# Side-chain preferences of a minibinder against a putative restriction endonuclease domain

The target is a bacterial putative restriction endonuclease domain-containing protein, or possibly one domain of it: MDTLTAIRKRFTVVEYQQMAATGILGEDDRFELLEGEIVKMAALGPQHAACVDRLNKTLQRLVQDRAIVRVQNPIRVGENSQPQPDVTLLQPRDDFYAGGHPEPEDVLLLIEVSESSLAYDRDVKLPLYAAAGIVEVWLVALLPQVVEVYRAPSENGYGEKRTMRRGDTLAPLHLPEVVLHANEMISERR

The starting design is a 91-residue minibinder: SFDESIEALVELMKRLFREAGEELSEEDAEELREAARDARNPKRMRRVVKRLIRRLRRALERDPELYEEMIEEMEEFEVLSVMLAYRAMQR

Modelled complex:
């Protein structure tokens, strides 16, 4: 309605990538494209960063050559979304996706780490991933200290949800030998 | 129009400053306008906006509840500023 609304437009992935190529998004800021809307991602706090670092170290050790571990790099979801998940496990590919960002069928596991914006990840990103057919998502909820595991994607969301706590172990559905302890992702709270 | 979009963005920043208990100077408002029109240097817009957002964050350090109320608007401003600078480049 107003003049600020006239600034907003919906972007395709191609348009978003052209914008990024100009340098206008900057290297230090974290943006993503969700259903045509450019969104600035929340700043990373030390708890979030530590969780991602532990995941990277542990997953690199456990997956070896069975998957590519990608950290805070984009995936392409259709024509209007380019989210930037915290961690993904991808099908191995000789070019390491230099030819183009991974797509939903390339993703074996997607991990989002949430500290202050759990509702956003559940209400905006999770439905996007489910509709795209991403087979498994782990939502690491740092404040409540749980890991939510989502499986069985459909147009209406994920059909399966399990909540894991400290002391539990978990493994991706498609990489059952990659066994993590929830303690690797969430801190002990007193 | 493009000029109207620039003024709307300046007015939004003025409102954000007032909400944080500050006042956006006319010098800063004019710098924001100049940056928005600078089609040859879109990074200027990013620098100006980052500086102004940093000042807002510092003003809000003593009021975490107000910061939580304002953070979404501050992020929206950053997105709008990028979009406006991109429009300037395409003119």
């Amino acid at each position: 309605m107003d003049t600020l609304t006239a600034i907003r437009k919906r972007f395709t992935v191609v348009e978003y990538q052209q914008m990024a190529a100009t340098g206008i998004l900057g290297e230090d800021d974290r943006f993503e494209l969700l259903e045509g809307e450019i969104v600035k991602m929340a700043a990373l706090g030390p708890q979030h960063a530590a969780c991602v670092d532990r995941l990277n170290k542990t997953l690199q050790r456990l997956v070896q050559d069975r998957a590519i571990v990608r950290v805070q790099n984009p995936i392409r979801v259709g024509e209007n979304s380019q989210p930037q998940p915290d961690v993904t496990l991808l099908q191995p590919r000789d070019d390491f996706y230099a030819g183009g960002h991974p797509e939903p069928e390339d993703v074996l596991l997607l991990i989002e780490v949430s500290e202050s914006s759990l509702a956003y990840d559940r209400d905006v990103k999770l439905p996007l991933y489910a509709a795209a057919g991403i087979v498994e998502v782990w939502l690491v909820a740092l404040l409540p200290q749980v890991v939510e595991v989502y499986r069985a994607p459909s147009e209406n969301g994920y059909g399966e949800k399990r909540t894991m706590r400290r002391g539990d172990t978990l493994a991706p559905l498609h990489l059952p030998e990659v066994v993590l302890h929830a303690n690797e992702m969430i801190s002990e709270r007193r | 129009s493009f000029d109207e979009s620039i003024e709307a963005l300046v007015e939004l920043m003025k409102r954000l400053f007032r909400e944080a208990g500050e006042e956006l100077s006319e010098e800063d408002a004019e710098e924001l306008r100049e940056a928005a029109r600078d089609a040859r240097n879109p990074k200027r817009m990013r620098r100006v906006v980052k500086r102004l957002i940093r000042r807002l964050r510092r003003a809000l350090e003593r009021d975490p509840e107000l910061y939580e109320e304002m953070i979404e608007e501050m992020e929206e401003f950053e997105v709008l500023s990028v979009m406006l600078a991109y429009r300037a480049m395409q003119r």

The target site includes an N-terminal helix (Leu4, Ile7), a hydrophobic surface (Phe11, Met19, Ile24, Phe31, Ile38), an acidic loop (Glu27 to Asp29), and the basic Arg8 and Lys40. The binder meets it with helices 1, 3 and 4. Each step mutates the template, meaning the best binder so far. All structures and effects come from comparing computed models, and none is measured.

## The loop and its surroundings

Step 1 combines Pro42Phe, Glu75Gln and Ala85Tyr. Pro42 and Ala85 rest against target Ile24, and Glu75 against target Lys40. The set is predicted to be damaging. Both new rings contact Ile24 and Phe42 adds target Gly23, but Gln75 nearly loses Lys40, suggesting that the bulk does not compensate for the lost acid.

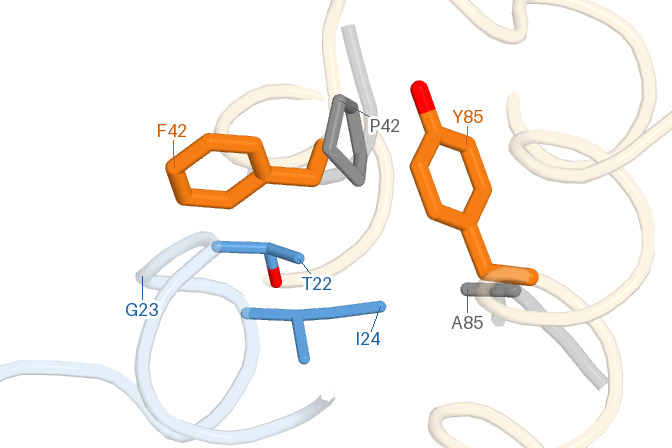
Pro42Phe and Ala85Tyr, with old side chains gray, new ones orange, and target Thr22, Gly23 and Ile24 blue. Throughout, dashed lines are the polar contacts of just the one model drawn; some don't hold up in repeat predictions, and the text doesn't count them.

Step 2 makes Arg46His, Glu76Asp and Glu78Gln. The original residues form salt bridges with target Asp29, Arg8 and Lys40, respectively, and Arg46 also contacts target Ile24 and Phe31. A damaging effect is predicted. The variant cannot be placed reliably, so weakened charge pairing is only a possible cause.

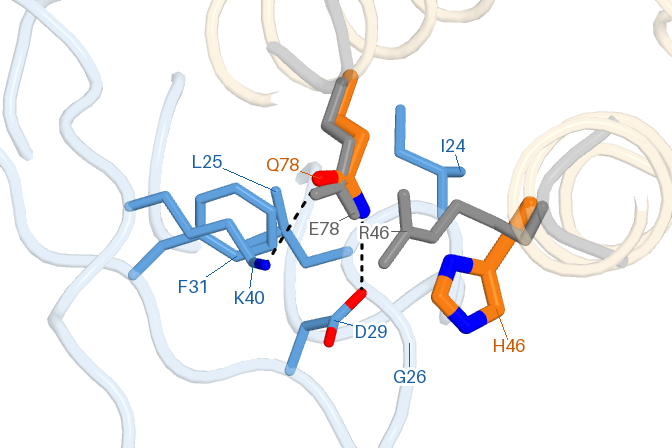
Arg46His and Glu78Gln with target Ile24, Asp29, Phe31 and Lys40.

In step 3, Arg46Glu and Glu76Asp again alter the partners of target Asp29 and Arg8, while Leu84Phe replaces a residue that grazes target Ile7. This is predicted to be strongly damaging. The binding geometry is uncertain, although an acid at position 46 could repel the acidic loop.

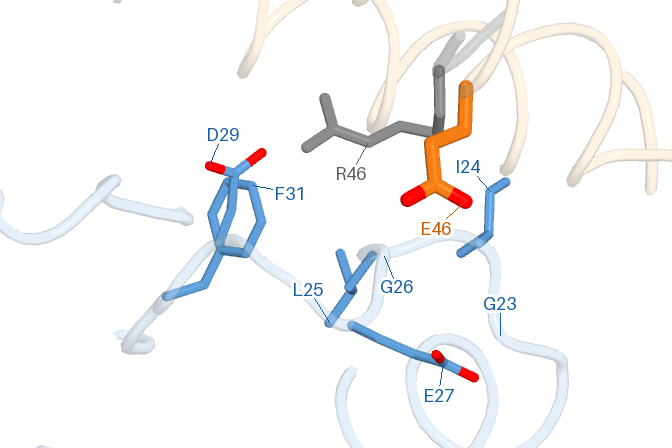
Arg46Glu with target Ile24, Glu27, Asp29 and Phe31.

Step 4 changes the partners of target Asp29 and Lys40 through Arg46Phe and Glu78Asn, and adds Met83Phe where methionine contacts target Ile7, Arg8, Lys9 and Phe11. The prediction is strongly damaging. No dependable arrangement emerges; lost salt bridges and crowding by rigid rings are both plausible.

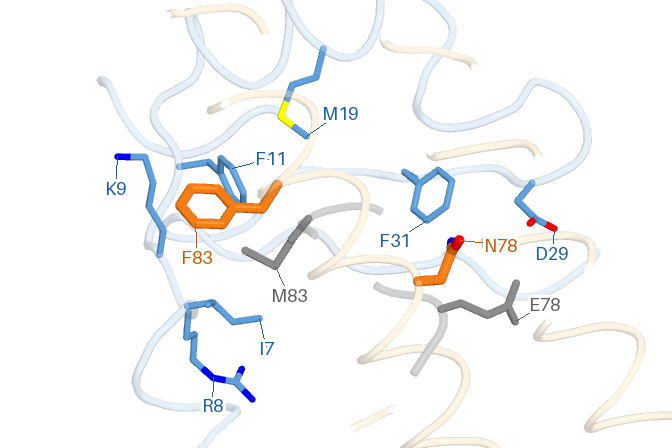
Met83Phe and Glu78Asn with target Ile7, Phe11, Asp29 and Phe31.

## The hydrophobic surface

Step 5 introduces Lys50Met, Val82Ser and Leu84Phe. Lys50 pairs with target Asp29, Val82 lies against target Ile24, and Leu84 skims target Ile7. Together they are predicted to be strongly damaging. The new contacts are unresolved, but removing a salt bridge and placing a hydroxyl among nonpolar groups may both be costly.

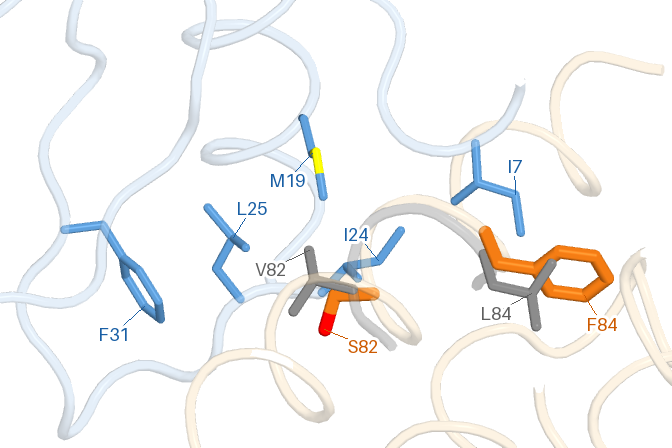
Val82Ser and Leu84Phe with target Ile7, Met19 and Ile24.

Step 6 applies Lys43Gln, Met83Ile and Arg87Lys, still to the starting design. Met83 spans target Ile7 to Lys9 and Phe11, whereas Lys43 only brushes target Gly23, and Arg87 target Ala6 and Ile7. The set is predicted to be strongly advantageous and becomes the template. Gln43 now hydrogen-bonds to the backbone of Gly23, and Lys87 to that of Ala6 and Ile7. Ile83 retains Ile7 and Phe11, and binder Val82 gains target Met19. A compact hydrophobic residue and new backbone bonds may seat the helices better, though their contributions cannot be separated.

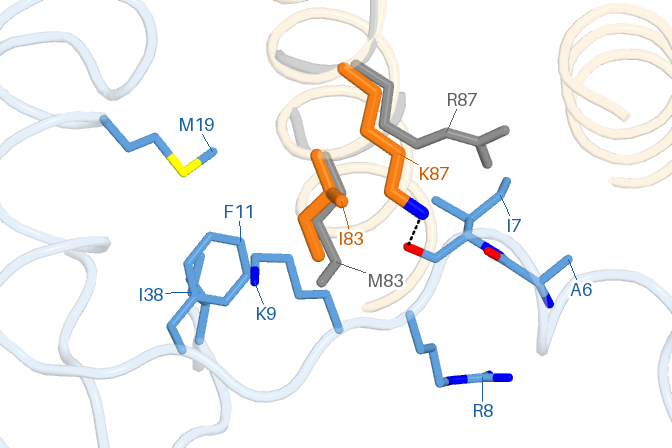
Met83Ile and Arg87Lys with target Ala6, Ile7 and Phe11.

Step 7 tests Val79Ile, Ile83Leu and Lys87Trp. Val79 contacts target Phe31 and Ile38, while Ile83 and Lys87 hold the contacts just described. The result is predicted to be damaging. Ile79 and Leu83 keep those hydrophobic partners, but Trp87 leans on target Ile7 without the backbone bonds, and helix 1 loses some contacts. These losses may explain the decline.

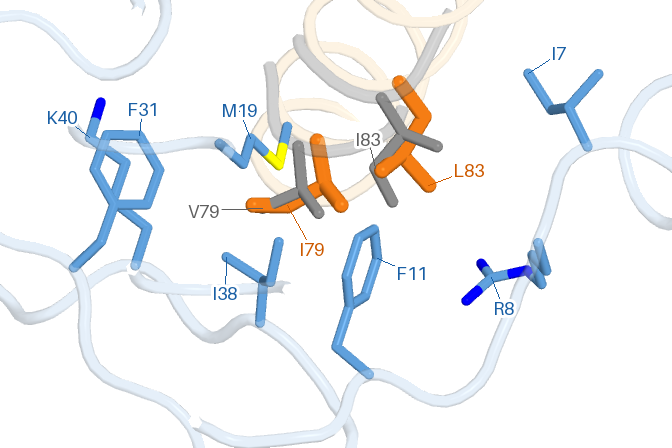
Ile83Leu and Val79Ile with target Ile7, Phe11, Phe31 and Ile38.

Val82Ile, Ile83Glu and Tyr86Met make up step 8. Val82 touches target Met19 and Ile24, Ile83 target Ile7 and Phe11, and Tyr86 target Met19 and Thr22. A strongly damaging effect is predicted. Ile82 reaches target Leu25 and Phe31, but binder Val79 loses Phe31, Glu83 loses Ile7, and Met86 loses Thr22. A carboxylate on the hydrophobic surface is a likely liability.

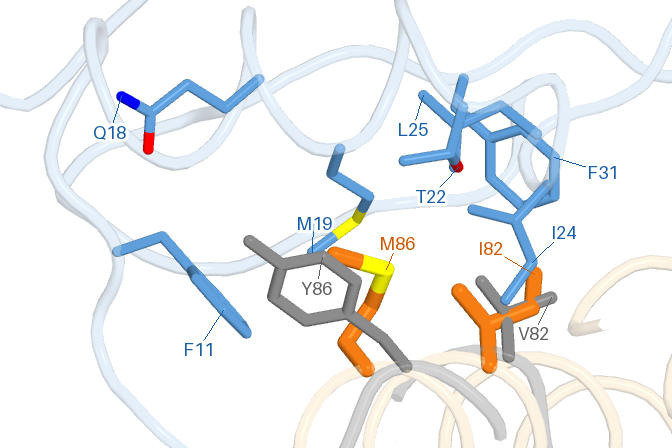
Val82Ile and Tyr86Met with target Met19, Thr22, Ile24 and Phe31.

Step 9 brings Leu12Tyr, Glu75Asp and Val82Ala. Leu12 contacts target Leu4, Glu75 target Lys40, and Val82 target Met19 and Ile24. These mutations are predicted to be advantageous together, and all enter the template. Tyr12 keeps Leu4, Asp75 adds a salt bridge to Lys40, and Ala82 makes only glancing contact. Binder Arg46 shifts from target Ile24 to Gly26. The new charge pair may outweigh the reduced packing, or alanine may ease the fit.

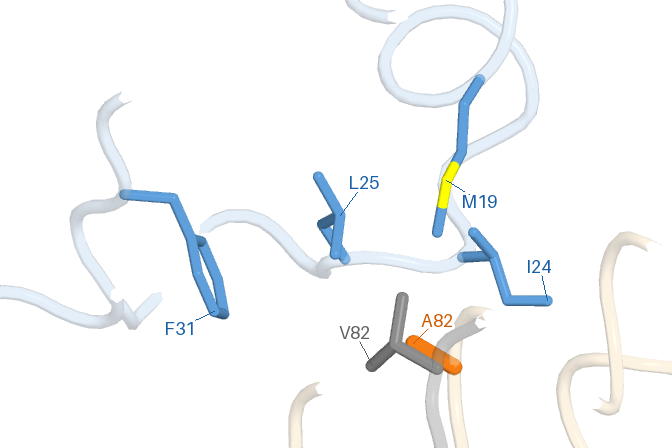
Val82Ala with target Met19, Ile24, Leu25 and Phe31.

## The N-terminal segment and the charged rim

Step 10 combines Ala8Glu, Tyr86Leu and Lys87Ala. Ala8 sits against target Thr3 and Leu4, Tyr86 against target Met19 and Thr22, and Lys87 bonds to the target backbone. The combination is predicted to be strongly damaging. Glu8 hydrogen-bonds along target Met1 to Leu4, yet Leu86 loses Thr22 and Ala87 has no lasting contact. Bonds to a possibly flexible terminus may be a poor exchange.

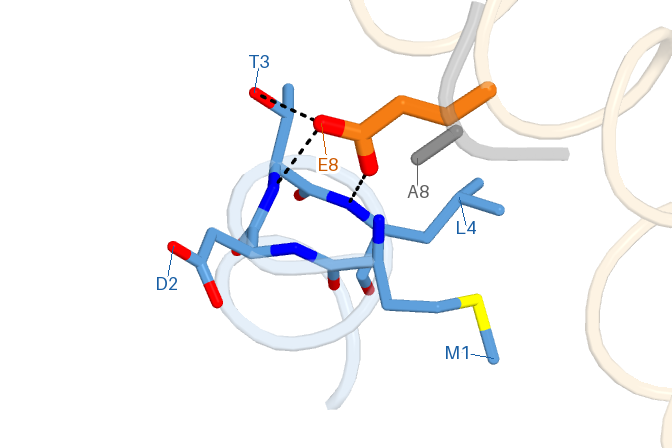
Ala8Glu with target Met1, Asp2, Thr3 and Leu4.

In step 11, the mutations are Arg46Lys, Glu78Pro and Tyr86Phe. Arg46 touches target Gly26, Glu78 pairs with target Lys40, and Tyr86 covers target Met19 and Thr22. The predicted effect is damaging. Lys46 gains a salt bridge to target Glu27 and Phe86 trades Thr22 for target Phe11, but Pro78 disengages and binder Gln43 loses its backbone bond. Proline may also distort helix 4.

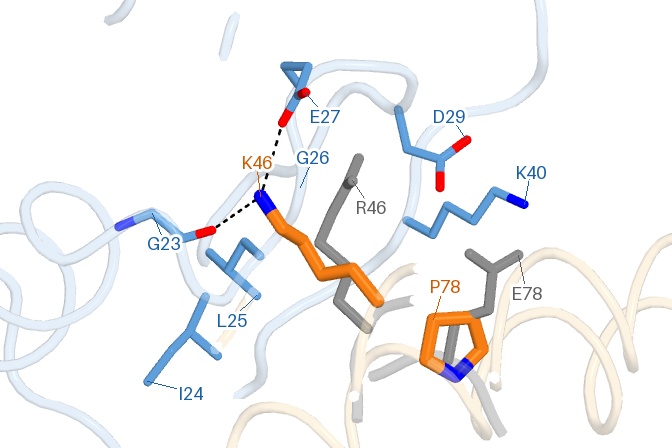
Arg46Lys and Glu78Pro with target Gly23, Gly26, Glu27 and Lys40.

Step 12 makes Glu78Gln, Leu84Ser and Tyr86Glu, where the template contacts target Lys40, Ile7, and Met19 with Thr22, respectively. It is predicted to be strongly damaging. Gln78 hydrogen-bonds to target Asp29 and Lys40, but Ser84 scarcely reaches Ile7 and Glu86 keeps only Met19. The lost salt bridge and nonpolar cover probably outweigh these bonds.

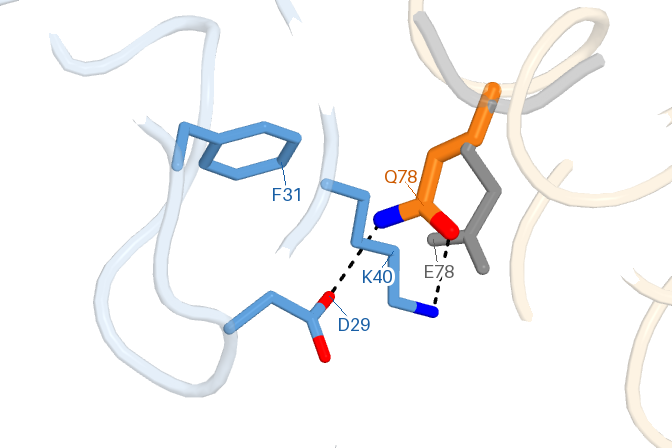
Glu78Gln with target Asp29, Phe31 and Lys40.

Step 13 reverses the charges paired with target Lys40 through Asp75Arg and Glu78Lys, and repeats Tyr86Phe over target Met19 and Thr22. The prediction is again strongly damaging. Lys78 pairs with target Asp29 and Phe86 adds target Phe11 and Gln18, but both new positive charges lie near Lys40, making repulsion a likely cause.

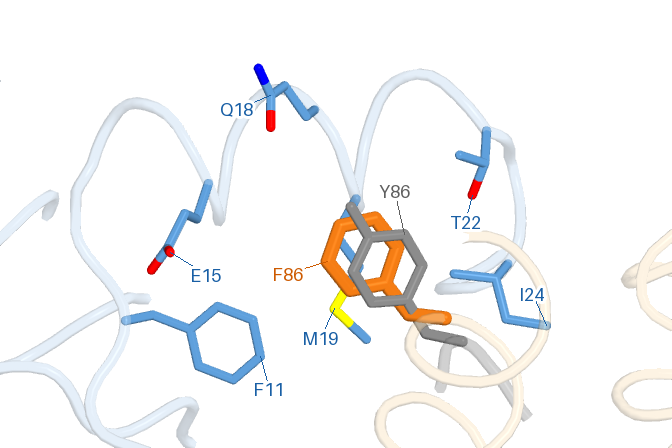
Tyr86Phe with target Phe11, Gln18, Met19 and Thr22.

Arg57Trp, Asp75Glu and Lys87Asp form step 14. Arg57 lies near the like-charged target Lys40, Asp75 pairs with that lysine, and Lys87 bonds to target Ala6 and Ile7. The set is predicted to be strongly damaging. No trustworthy placement is available to explain this, though aspartate cannot donate hydrogen bonds to backbone carbonyls as lysine can.

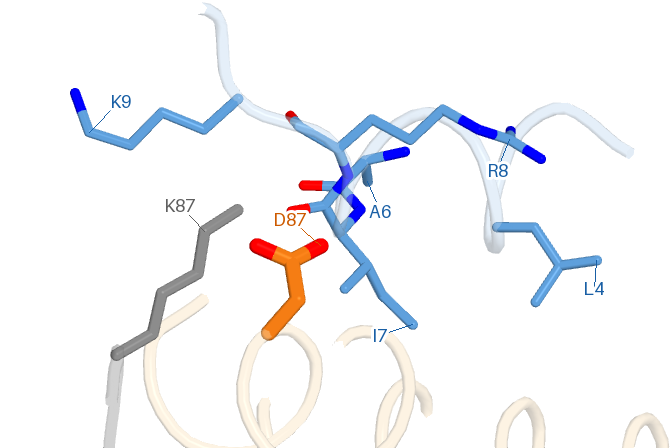
Lys87Asp, with the variant overlaid on the template's pose, beside target Ala6, Ile7 and Arg8.

Step 15 introduces Leu9Phe, Ile83Gln and Met89Ala. Leu9 grazes target Leu4 and Ile7, Ile83 contacts target Ile7 and Phe11, and Met89 meets target Thr22. A strongly damaging result is predicted. Phe9 remains peripheral, Gln83 loses Ile7, Ala89 falls out of contact, and binder Lys87 loses its bond to Ile7. Reduced hydrophobic packing is a plausible reason.

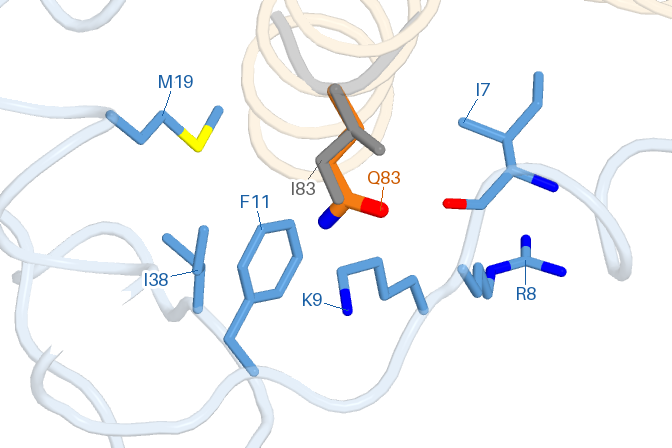
Ile83Gln with target Ile7, Arg8 and Phe11.

Step 16 tests Ala8Tyr, Lys50Leu and Asp75Glu. Ala8 touches target Thr3 and Leu4, while Lys50 and Asp75 pair with target Asp29 and Lys40. This is predicted to be damaging. Tyr8 adds target Ile7, but binder Leu84 loses that residue and binder Tyr12 loses Leu4. Both salt bridges also disappear, which may cost more than the ring provides.

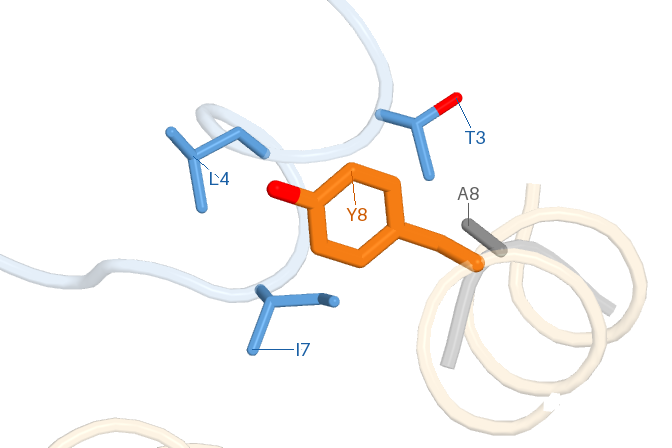
Ala8Tyr with target Thr3, Leu4 and Ile7.

## The whole interface

The best design comes from step 9 and carries Leu12Tyr, Lys43Gln, Glu75Asp, Val82Ala, Met83Ile and Arg87Lys. Its interface is modelled with confidence, and the combined mutations are predicted to be strongly advantageous over the start.

Its sequence is: SFDESIEALVEYMKRLFREAGEELSEEDAEELREAARDARNPQRMRRVVKRLIRRLRRALERDPELYEEMIEEMDEFEVLSAILAYKAMQR

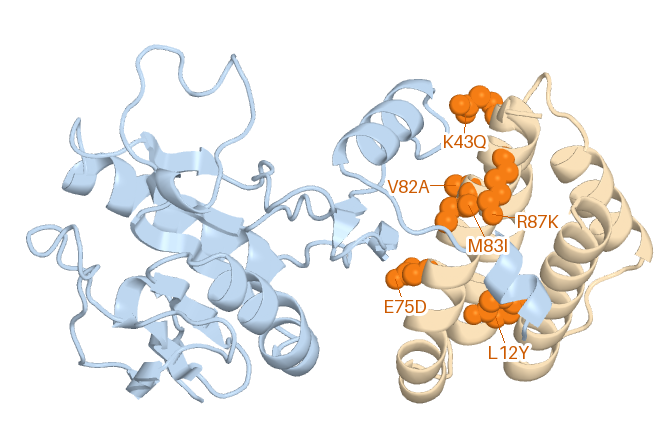
The final complex, with the target pale blue, the binder pale orange, and side chains that differ from the start as orange spheres.

Every step changes several residues, so preferences at single positions are inferences. The predictions favor a hydrophobic face on binder helix 4: Val79 on target Phe31 and Ile38, Ile83 on target Ile7 and Phe11, Leu80 and Leu84 on target Ile7, and Tyr86 on target Met19 and Thr22. Alanine suffices at binder position 82, while small Ala8 and aromatic Tyr12 meet target Leu4.

Around this face, the predictions favor hydrogen-bond donors to the target backbone, Gln43 and Lys87, and complementary charges: Asp75 and Glu78 for target Lys40, Glu76 for target Arg8, and Lys50 for target Asp29. They disfavor combinations that put polar residues at binder position 83 or 84, remove the ring at 86, replace Lys87, or introduce positive charges at 75 and 78 or proline at 78. Extra contacts at the periphery are not predicted to make up for such losses.